# Swaps in a minibinder against a TetR family regulator

The target was a TetR family transcriptional regulator from Novosphingobium.

Target sequence: MQQKLSAEDKVVFAARKLFAERGFHQTAMADLAKEAEVSVGAIYRVFPSKQDIIRAIIQADTARLLVELTSDVCRIRKGEASIGAVLEEMIVRCSVEKDSALIHEVLAEGHRNPEVAEAVRAINLQYRAIFREMALVANPDLSEPELYGAEELLLACLFSSGHRELTSCRLSARESARLVTSLILRGLGSET

Starting binder: SEEEDEELIEEILKWADKVLREDGREFGYSEEDIDESVKEILASLKKQLRLMFKLFREEEEEQ

The predicted pose of the binder on its target:
């Protein structure tokens, strides 16, 4: 496989940056074209709208994360990894690799755009299935309402924070992830 | 309803506040570090819960 990025990949990379920095509505297709070093016409041939670019970002992030989560759940079921260690690492990755501002922009646009909302809901269904499996491994006695609550808690904790008006945060990303992980495990009825 | 969502969110945040502070102390973090981090975590969690509840409630209403 050649290492050169496609026009599609260049646009997605530029959009991650500019949507996080400026916001979705304040980023024009022309701004994306300049940042990606492609023509505006080239963008429109691949992405008819900015909303299509957001959906592509969502799909790329989802595909990568789902592969990792599926592997982790399999290892947890075999007793080769602890759910606490898996959760902590996932939260660390979400806090340092993803732009929290971008996640917030995606959810806000979902409120205003049905096509984006549908994409977000479709992905949430996939995450919920995996989180349900994790919750049952941690506590096989969870009822259906408790499983639904666990799915919501996991989603909220993993995708929290798009805006930080930081006054100060003295704990490292891993120290904060350890706290959030302990909260999740407590919510599942597990000891920390 | 939005009022029911806010009540549930506040109950979750009260529980989370207690747990995060207790576990932070058990992990050996200073009271200052715990206070600052917990406030950040709760603010972010509240914002995320509001966005998620609002998004899913609107989906239910469309059906």
């Amino acid at each position: 496989m050649q290492q050169k990025l496609s026009a599609e990949d260049k646009v997605v990379f530029a959009a991650r940056k500019l949507f996080a920095e400026r916001g979705f509505h304040q980023t024009a297709m022309a701004d994306l074209a300049k940042e990606a070093e492609v023509s505006v016409g080239a963008i429109y041939r691949v992405f008819p709208s900015k909303q299509d670019i957001i959906r592509a970002i969502i799909q790329a992030d989802t595909a990568r994360l789902l592969v990792e989560l599926t592997s982790d759940v399999c290892r947890i079921r075999k007793g080769e990894a602890s759910i606490g260690a898996v959760l902590e690492e996932m939260i660390v990755r979400c806090s340092v690799e993803k732009d929290s501002a971008l996640i917030h922009e995606v959810l806000a646009e979902g409120h205003r755009n049905p096509e984006v909302a549908e994409a977000v809901r479709a992905i949430n269904l996939q995450y919920r299935a995996i989180f349900r499996e994790m919750a049952l491994v941690a506590n096989p006695d969870l009822s259906e309402p408790e499983l639904y609550g666990a799915e919501e808690l996991l989603l909220a904790c993993l995708f929290s924070s798009g805006h930080r008006e930081l006054t100060s945060c003295r704990l490292s990303a891993r120290e904060s992830a350890r706290l959030v992980t302990s909260l999740i495990l407590r919510g599942l009825g597990s000891e920390t | 309803s939005e009022e029911e969502d806010e009540e549930l969110i506040e109950e979750i945040l009260k529980w989370a506040d207690k747990v995060l502070r207790e576990d932070g102390r058990e992990f050996g973090y200073s009271e200052e570090d715990i206070d600052e981090s917990v406030k950040e975590i709760l603010a972010s969690l509240k914002k995320q819960l509001r966005l998620m509840f609002k998004l899913f409630r609107e989906e239910e209403e469309e059906q």

All structures and changes in binding were predicted by computation, and none was confirmed by measurement.

## 1. E36S

Predicted engagement of the target intensified with E36S, in the binder's second helix. Glutamate had rested against target R170. Serine kept that contact and hydrogen-bonded to the arginine's backbone, while binder S37 gained a hydrogen bond to target S176. A short hydroxyl side chain can reach backbone at close quarters, which may have helped here. This mutant became the baseline, the design on which further swaps were made.

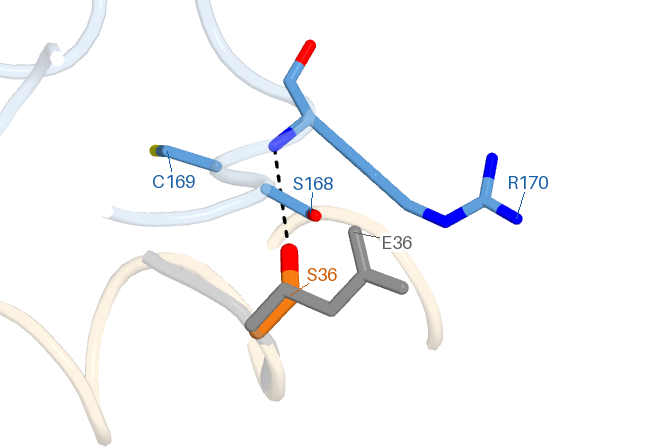
E36S beside target S168, C169 and R170, with the old side chain gray, the new one orange and target residues blue. The close-ups each come from a single predicted structure, whose polar contacts are dashed; the description keeps to bonds found in a majority of the models.

## 2. F27D and Y29M

F27D with Y29M was predicted to weaken binding greatly. Binder F27, in helix 1, had lain against target R178, L179 and S182, and Y29, in the following loop, against target L171, E175 and L179. The mutant could not be placed reliably. Losing both rings probably uncovered these leucines, which aspartate would shield poorly. The baseline stood.

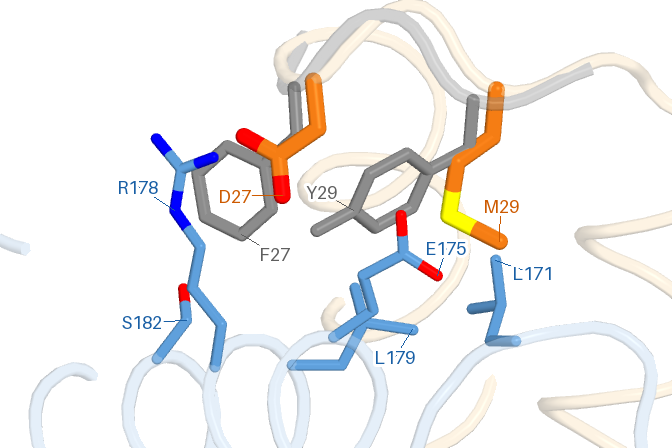
F27D and Y29M overlaid on the earlier pose, with target L171, E175, R178, L179 and S182.

## 3. E40Y and K47Y

What E40Y and K47Y did to modelled binding was strengthen it. In binder helix 2, E40 had touched target T167, whereas Y40 spread across target R164, T167 and C169 and hydrogen-bonded to the G162 backbone. Binder K47 had only grazed target H163, whereas Y47 met target H104 with packing and a hydrogen bond. Tyrosine offers both a broad ring and a hydroxyl, but neither swap could be credited alone. Both entered the baseline.

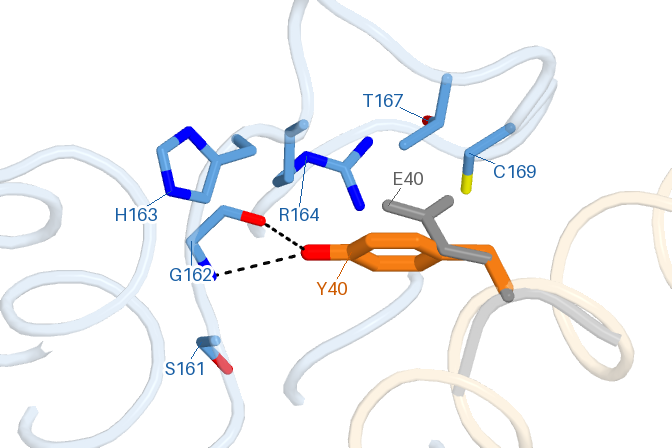
E40Y with target G162, R164, T167 and C169.

## 4. G24N and D33F

The computed affinity of the G24N/D33F mutant came out far behind the baseline's. Binder G24, in helix 1, had scarcely reached target L179. D33, in helix 2, had contacted target R170 and L171, forming a salt bridge with the arginine. No dependable complex emerged, so the lost charge pair and crowding at the former glycine remained only possible causes. Both swaps were dropped.

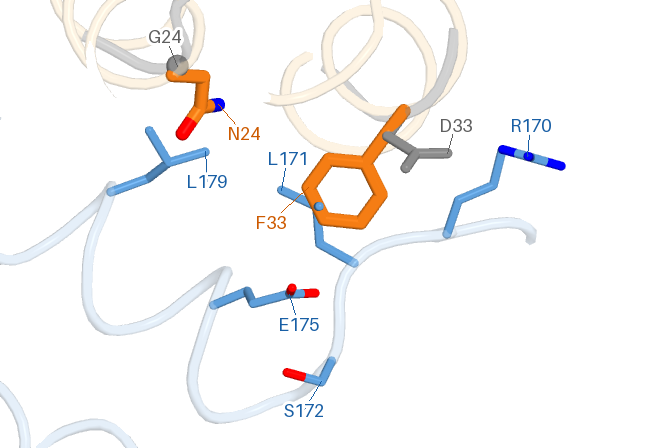
G24N and D33F overlaid on the earlier pose, with target R170, L171 and L179.

## 5. Y47M and E58D

With Y47M and E58D, the binder was expected to associate about as readily as the baseline. Binder Y47 had hydrogen-bonded to target H104, and E58, in the binder's tail, to target H111. Neither replacement held a steady contact, suggesting that these bonds added little, perhaps because water competed for them. The baseline was retained.

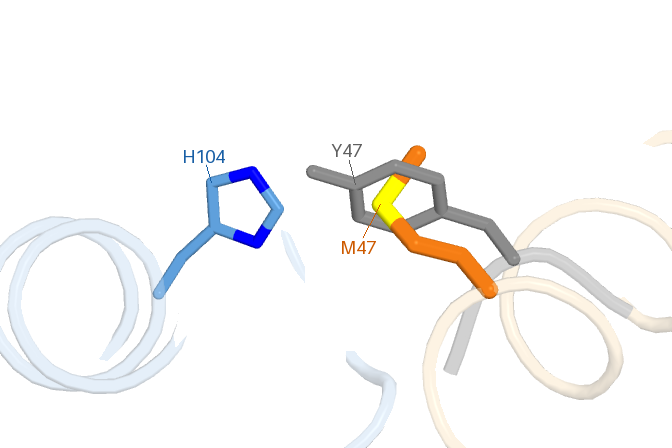
Y47M beside target H104.

## 6. Y40E and L45Y

Predicted binding after Y40E and L45Y was reduced. Glutamate at binder position 40 kept only target T167. Further along helix 2, L45 had nestled against target A156 and C157, but tyrosine touched only C157. The larger, more polar ring may have fitted poorly, although its effect could not be separated from that of Y40E. Neither was kept.

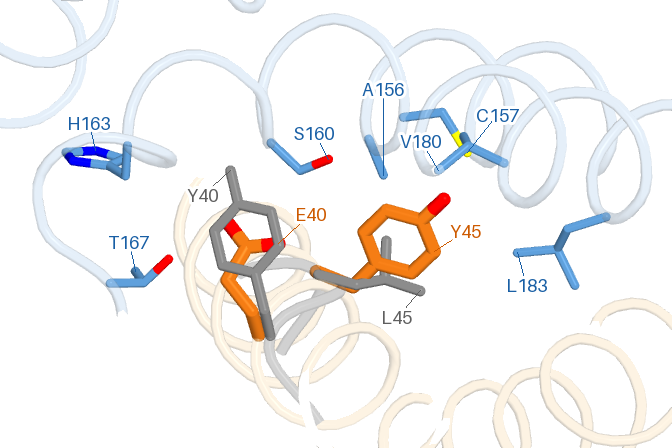
Y40E and L45Y with target A156, C157 and T167.

## 7. V19K and E58K

Modelled engagement waned sharply with V19K and E58K. Binder V19, in helix 1, had sat against target L183 and R186, while binder E58 had bonded to target H111. The mutant had no trustworthy bound arrangement. Lysine at 19 was a plausible cause, since it would put positive charge beside a leucine and an arginine. Both swaps were discarded.

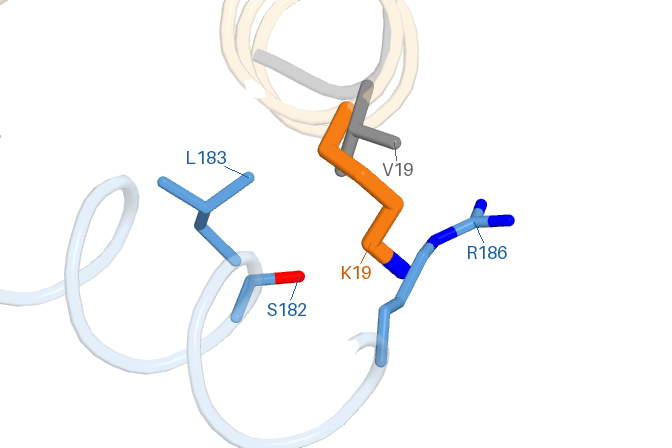
V19K overlaid on the earlier pose, with target S182, L183 and R186.

## 8. W15I

W15I weakened predicted binding. From binder helix 1, tryptophan had spanned target L153, L183, R186 and G187. Isoleucine made no lasting contact, and binder Y47 also lost its packing against target H104. Hydrophobicity alone apparently could not replace the reach of the indole ring, so W15 stayed.

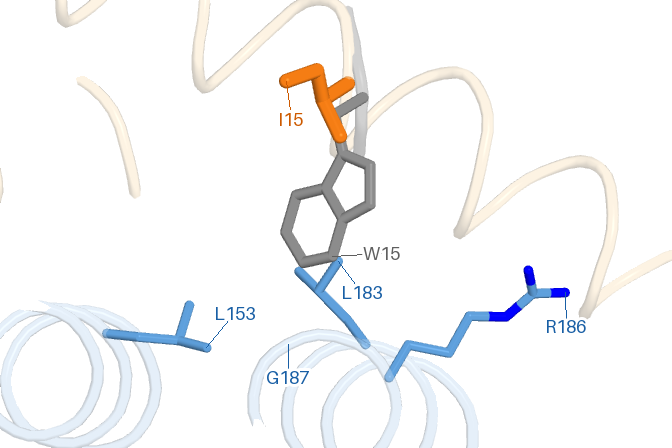
W15I with target L153, L183, R186 and G187.

## 9. I41V and L45S

The computed effect of I41V and L45S was to weaken binding severely. Valine preserved the helix 2 contact with target V180. Serine traded leucine's packing against target A156 and C157 for a hydrogen bond to target S160. Binder W15 also lost target L153, and binder Q48 lost target A156. The polar bond probably made a poor substitute for nonpolar packing, though I41V may have contributed. The baseline held.

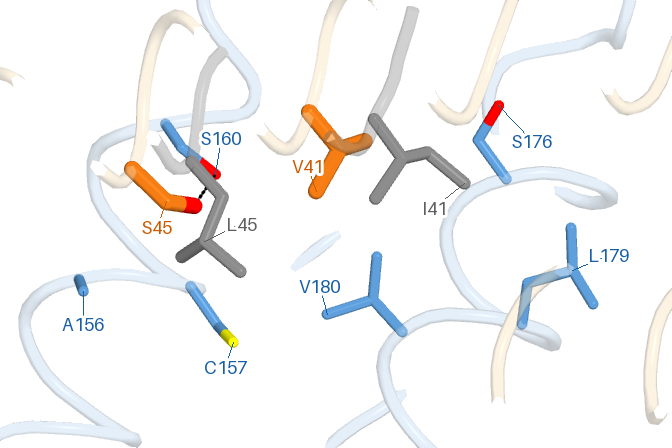
I41V and L45S with target A156, C157, S160 and V180.

## 10. L20M and Q48W

With L20M and Q48W, predicted affinity came out about even with the baseline. Methionine, in helix 1, kept target L183 but lost L179. Tryptophan, in helix 2, added target I103 and L107 but gave up glutamine's hydrogen bond to the target F159 backbone, and binder M52 lost target L155. Gains and losses may have cancelled. Neither swap was adopted.

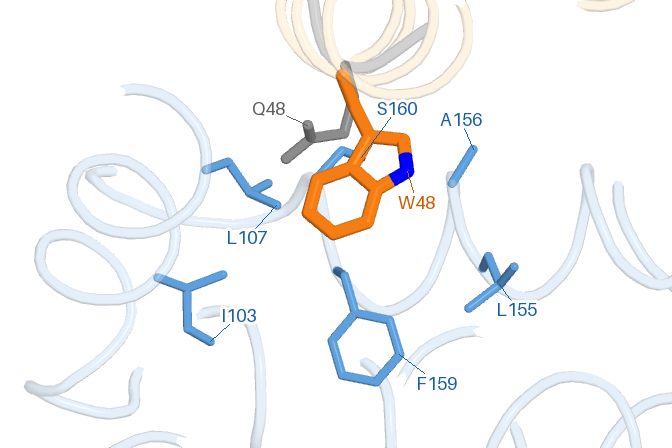
Q48W with target I103, L107, A156, F159 and S160.

## 11. D33N and L51I

The D33N/L51I mutant was modelled as associating about as readily as the baseline. In helix 2, asparagine stayed against target R170 and L171 without the salt bridge, while isoleucine made a steady contact with target L107 that leucine had lacked in this baseline. The charge at 33 thus seemed dispensable, unless the new packing compensated. The baseline remained.

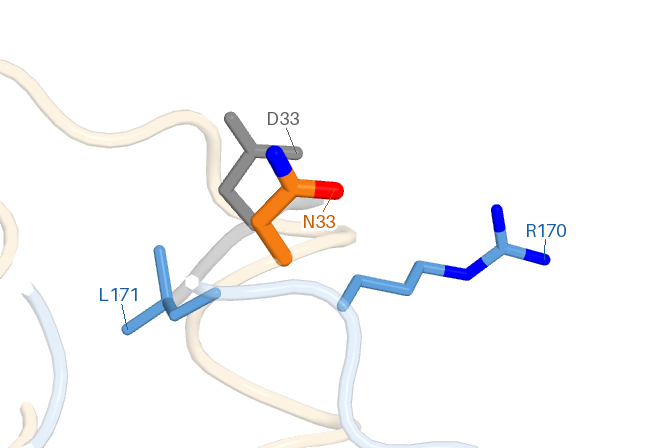
D33N with target R170 and L171.

## 12. I41L and E58D

After I41L and E58D, expected binding was essentially unchanged. Leucine met target V180 as isoleucine had, consistent with a site that accepted similar aliphatic shapes. The shorter aspartate again lost the hydrogen bond to target H111. Neither was carried forward.

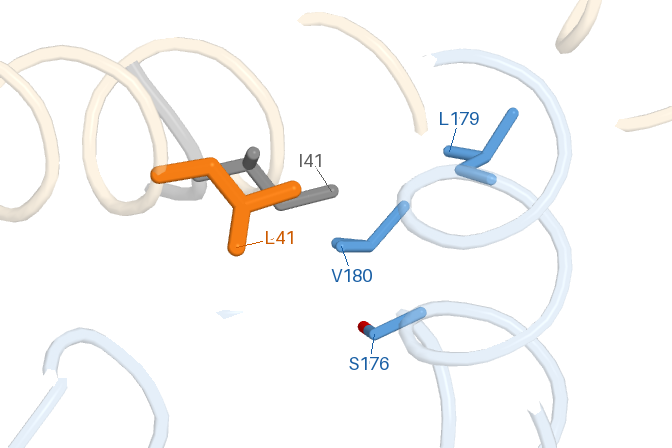
I41L with target S176, L179 and V180.

## 13. L8R and K54F

Predicted engagement intensified with L8R and K54F. Position 8, in binder helix 1, had no stable target contact before or after. In helix 2, phenylalanine replaced lysine against target H111, and binder F56 gained target L125, although packing against target H104 and R121 lessened elsewhere. An aromatic ring may have suited the histidine better, but an indirect effect of L8R could not be excluded. Both joined the baseline.

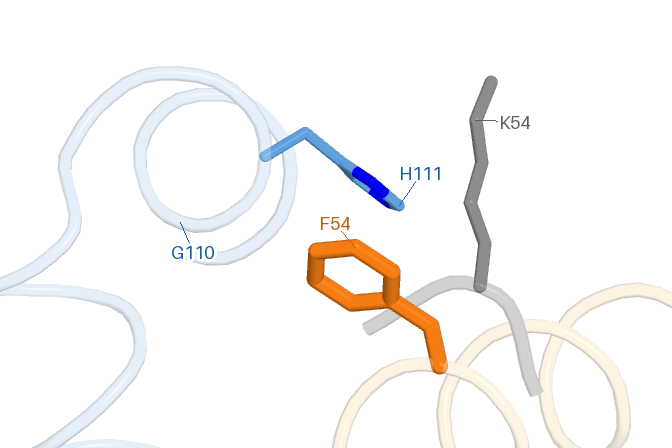
K54F with target G110 and H111.

## 14. S37A

S37A had no clear effect on computed binding. Alanine, in helix 2, still touched target L171 but could not hydrogen-bond to its backbone, and binder L45 regained target C157. The hydroxyl therefore appeared inessential. The baseline kept its serine.

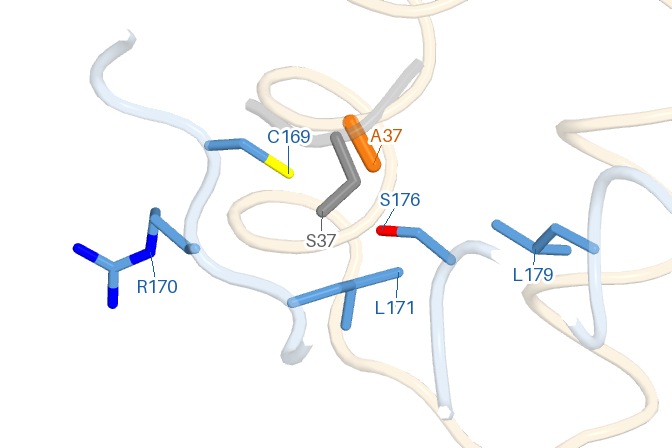
S37A with target R170, L171 and S176.

## 15. V19T and L51H

Together, V19T and L51H left predicted binding much as it was. Threonine, uncharged and shaped like valine, preserved the contacts with target L183 and R186. Histidine kept target L107 and added a hydrogen bond to target H111, with no evident net benefit. Neither swap was retained.

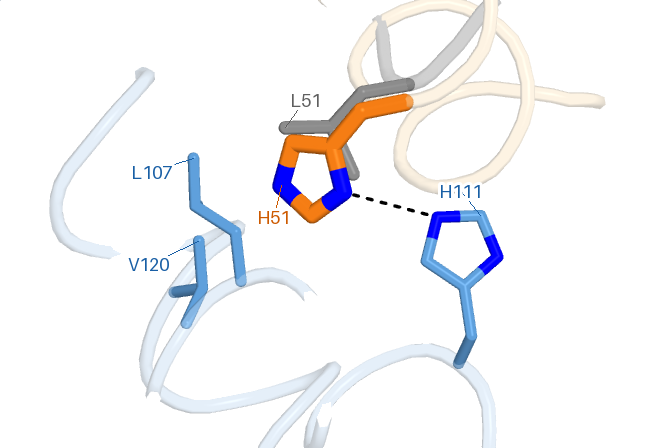
L51H with target L107, H111 and V120.

## 16. S36E and Y40E

With S36E and Y40E, which restored two starting residues, modelled affinity came out roughly level with the baseline. Binder E36 exchanged the backbone hydrogen bond for a salt bridge to target R170, while binder E40 merely brushed target S168 and C169. The charge pair may have offset the lost ring packing, but the contacts did not settle why undoing earlier swaps cost so little. The baseline stood.

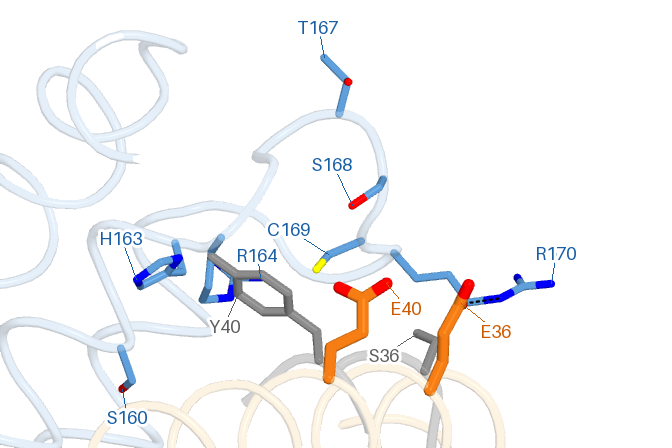
S36E and Y40E with target R164, T167, S168, C169 and R170.

## What this target wants from a binder

The best design was mutant 13, which carried L8R, E36S, E40Y, K47Y and K54F. It was predicted to bind far better than the starting design, with a confidently modelled interface.

Final binder: SEEEDEERIEEILKWADKVLREDGREFGYSEEDIDSSVKYILASLKYQLRLMFFLFREEEEEQ

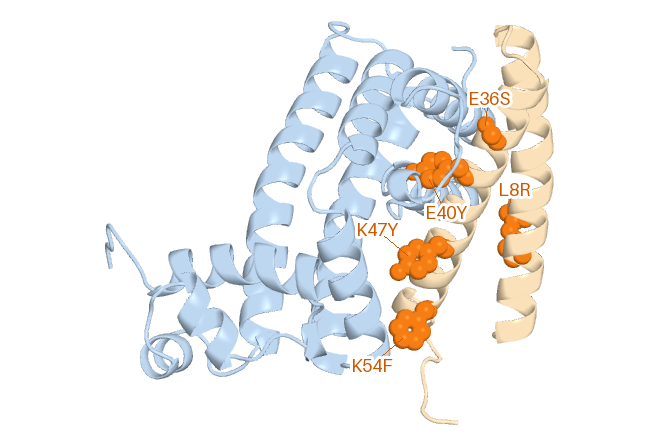
The final complex, with the target pale blue, the binder pale orange and side chains changed from the start as orange spheres.

The predictions favored nonpolar cover over target L153, A156, L171, L179, V180 and L183. On the binder, that meant a large ring at 15, a compact uncharged residue at 19, aliphatic side chains at 41 and 45, and probably aromatics at 27 and 29. Of these positions, only 15 was tested alone.

Around that core, predicted gains came with serine at 36, tyrosines at 40 and 47 together, and phenylalanine at 54 alongside arginine at 8. The serine and each tyrosine could nevertheless be replaced in certain pairs at little cost. Individual polar bonds from binder positions 33, 37, 47 and 58 seemed to matter little.

The predictions disfavored trimming W15 to isoleucine, and also mutants that put charge at 19 or 27, placed serine or tyrosine at 45, or combined G24N with D33F.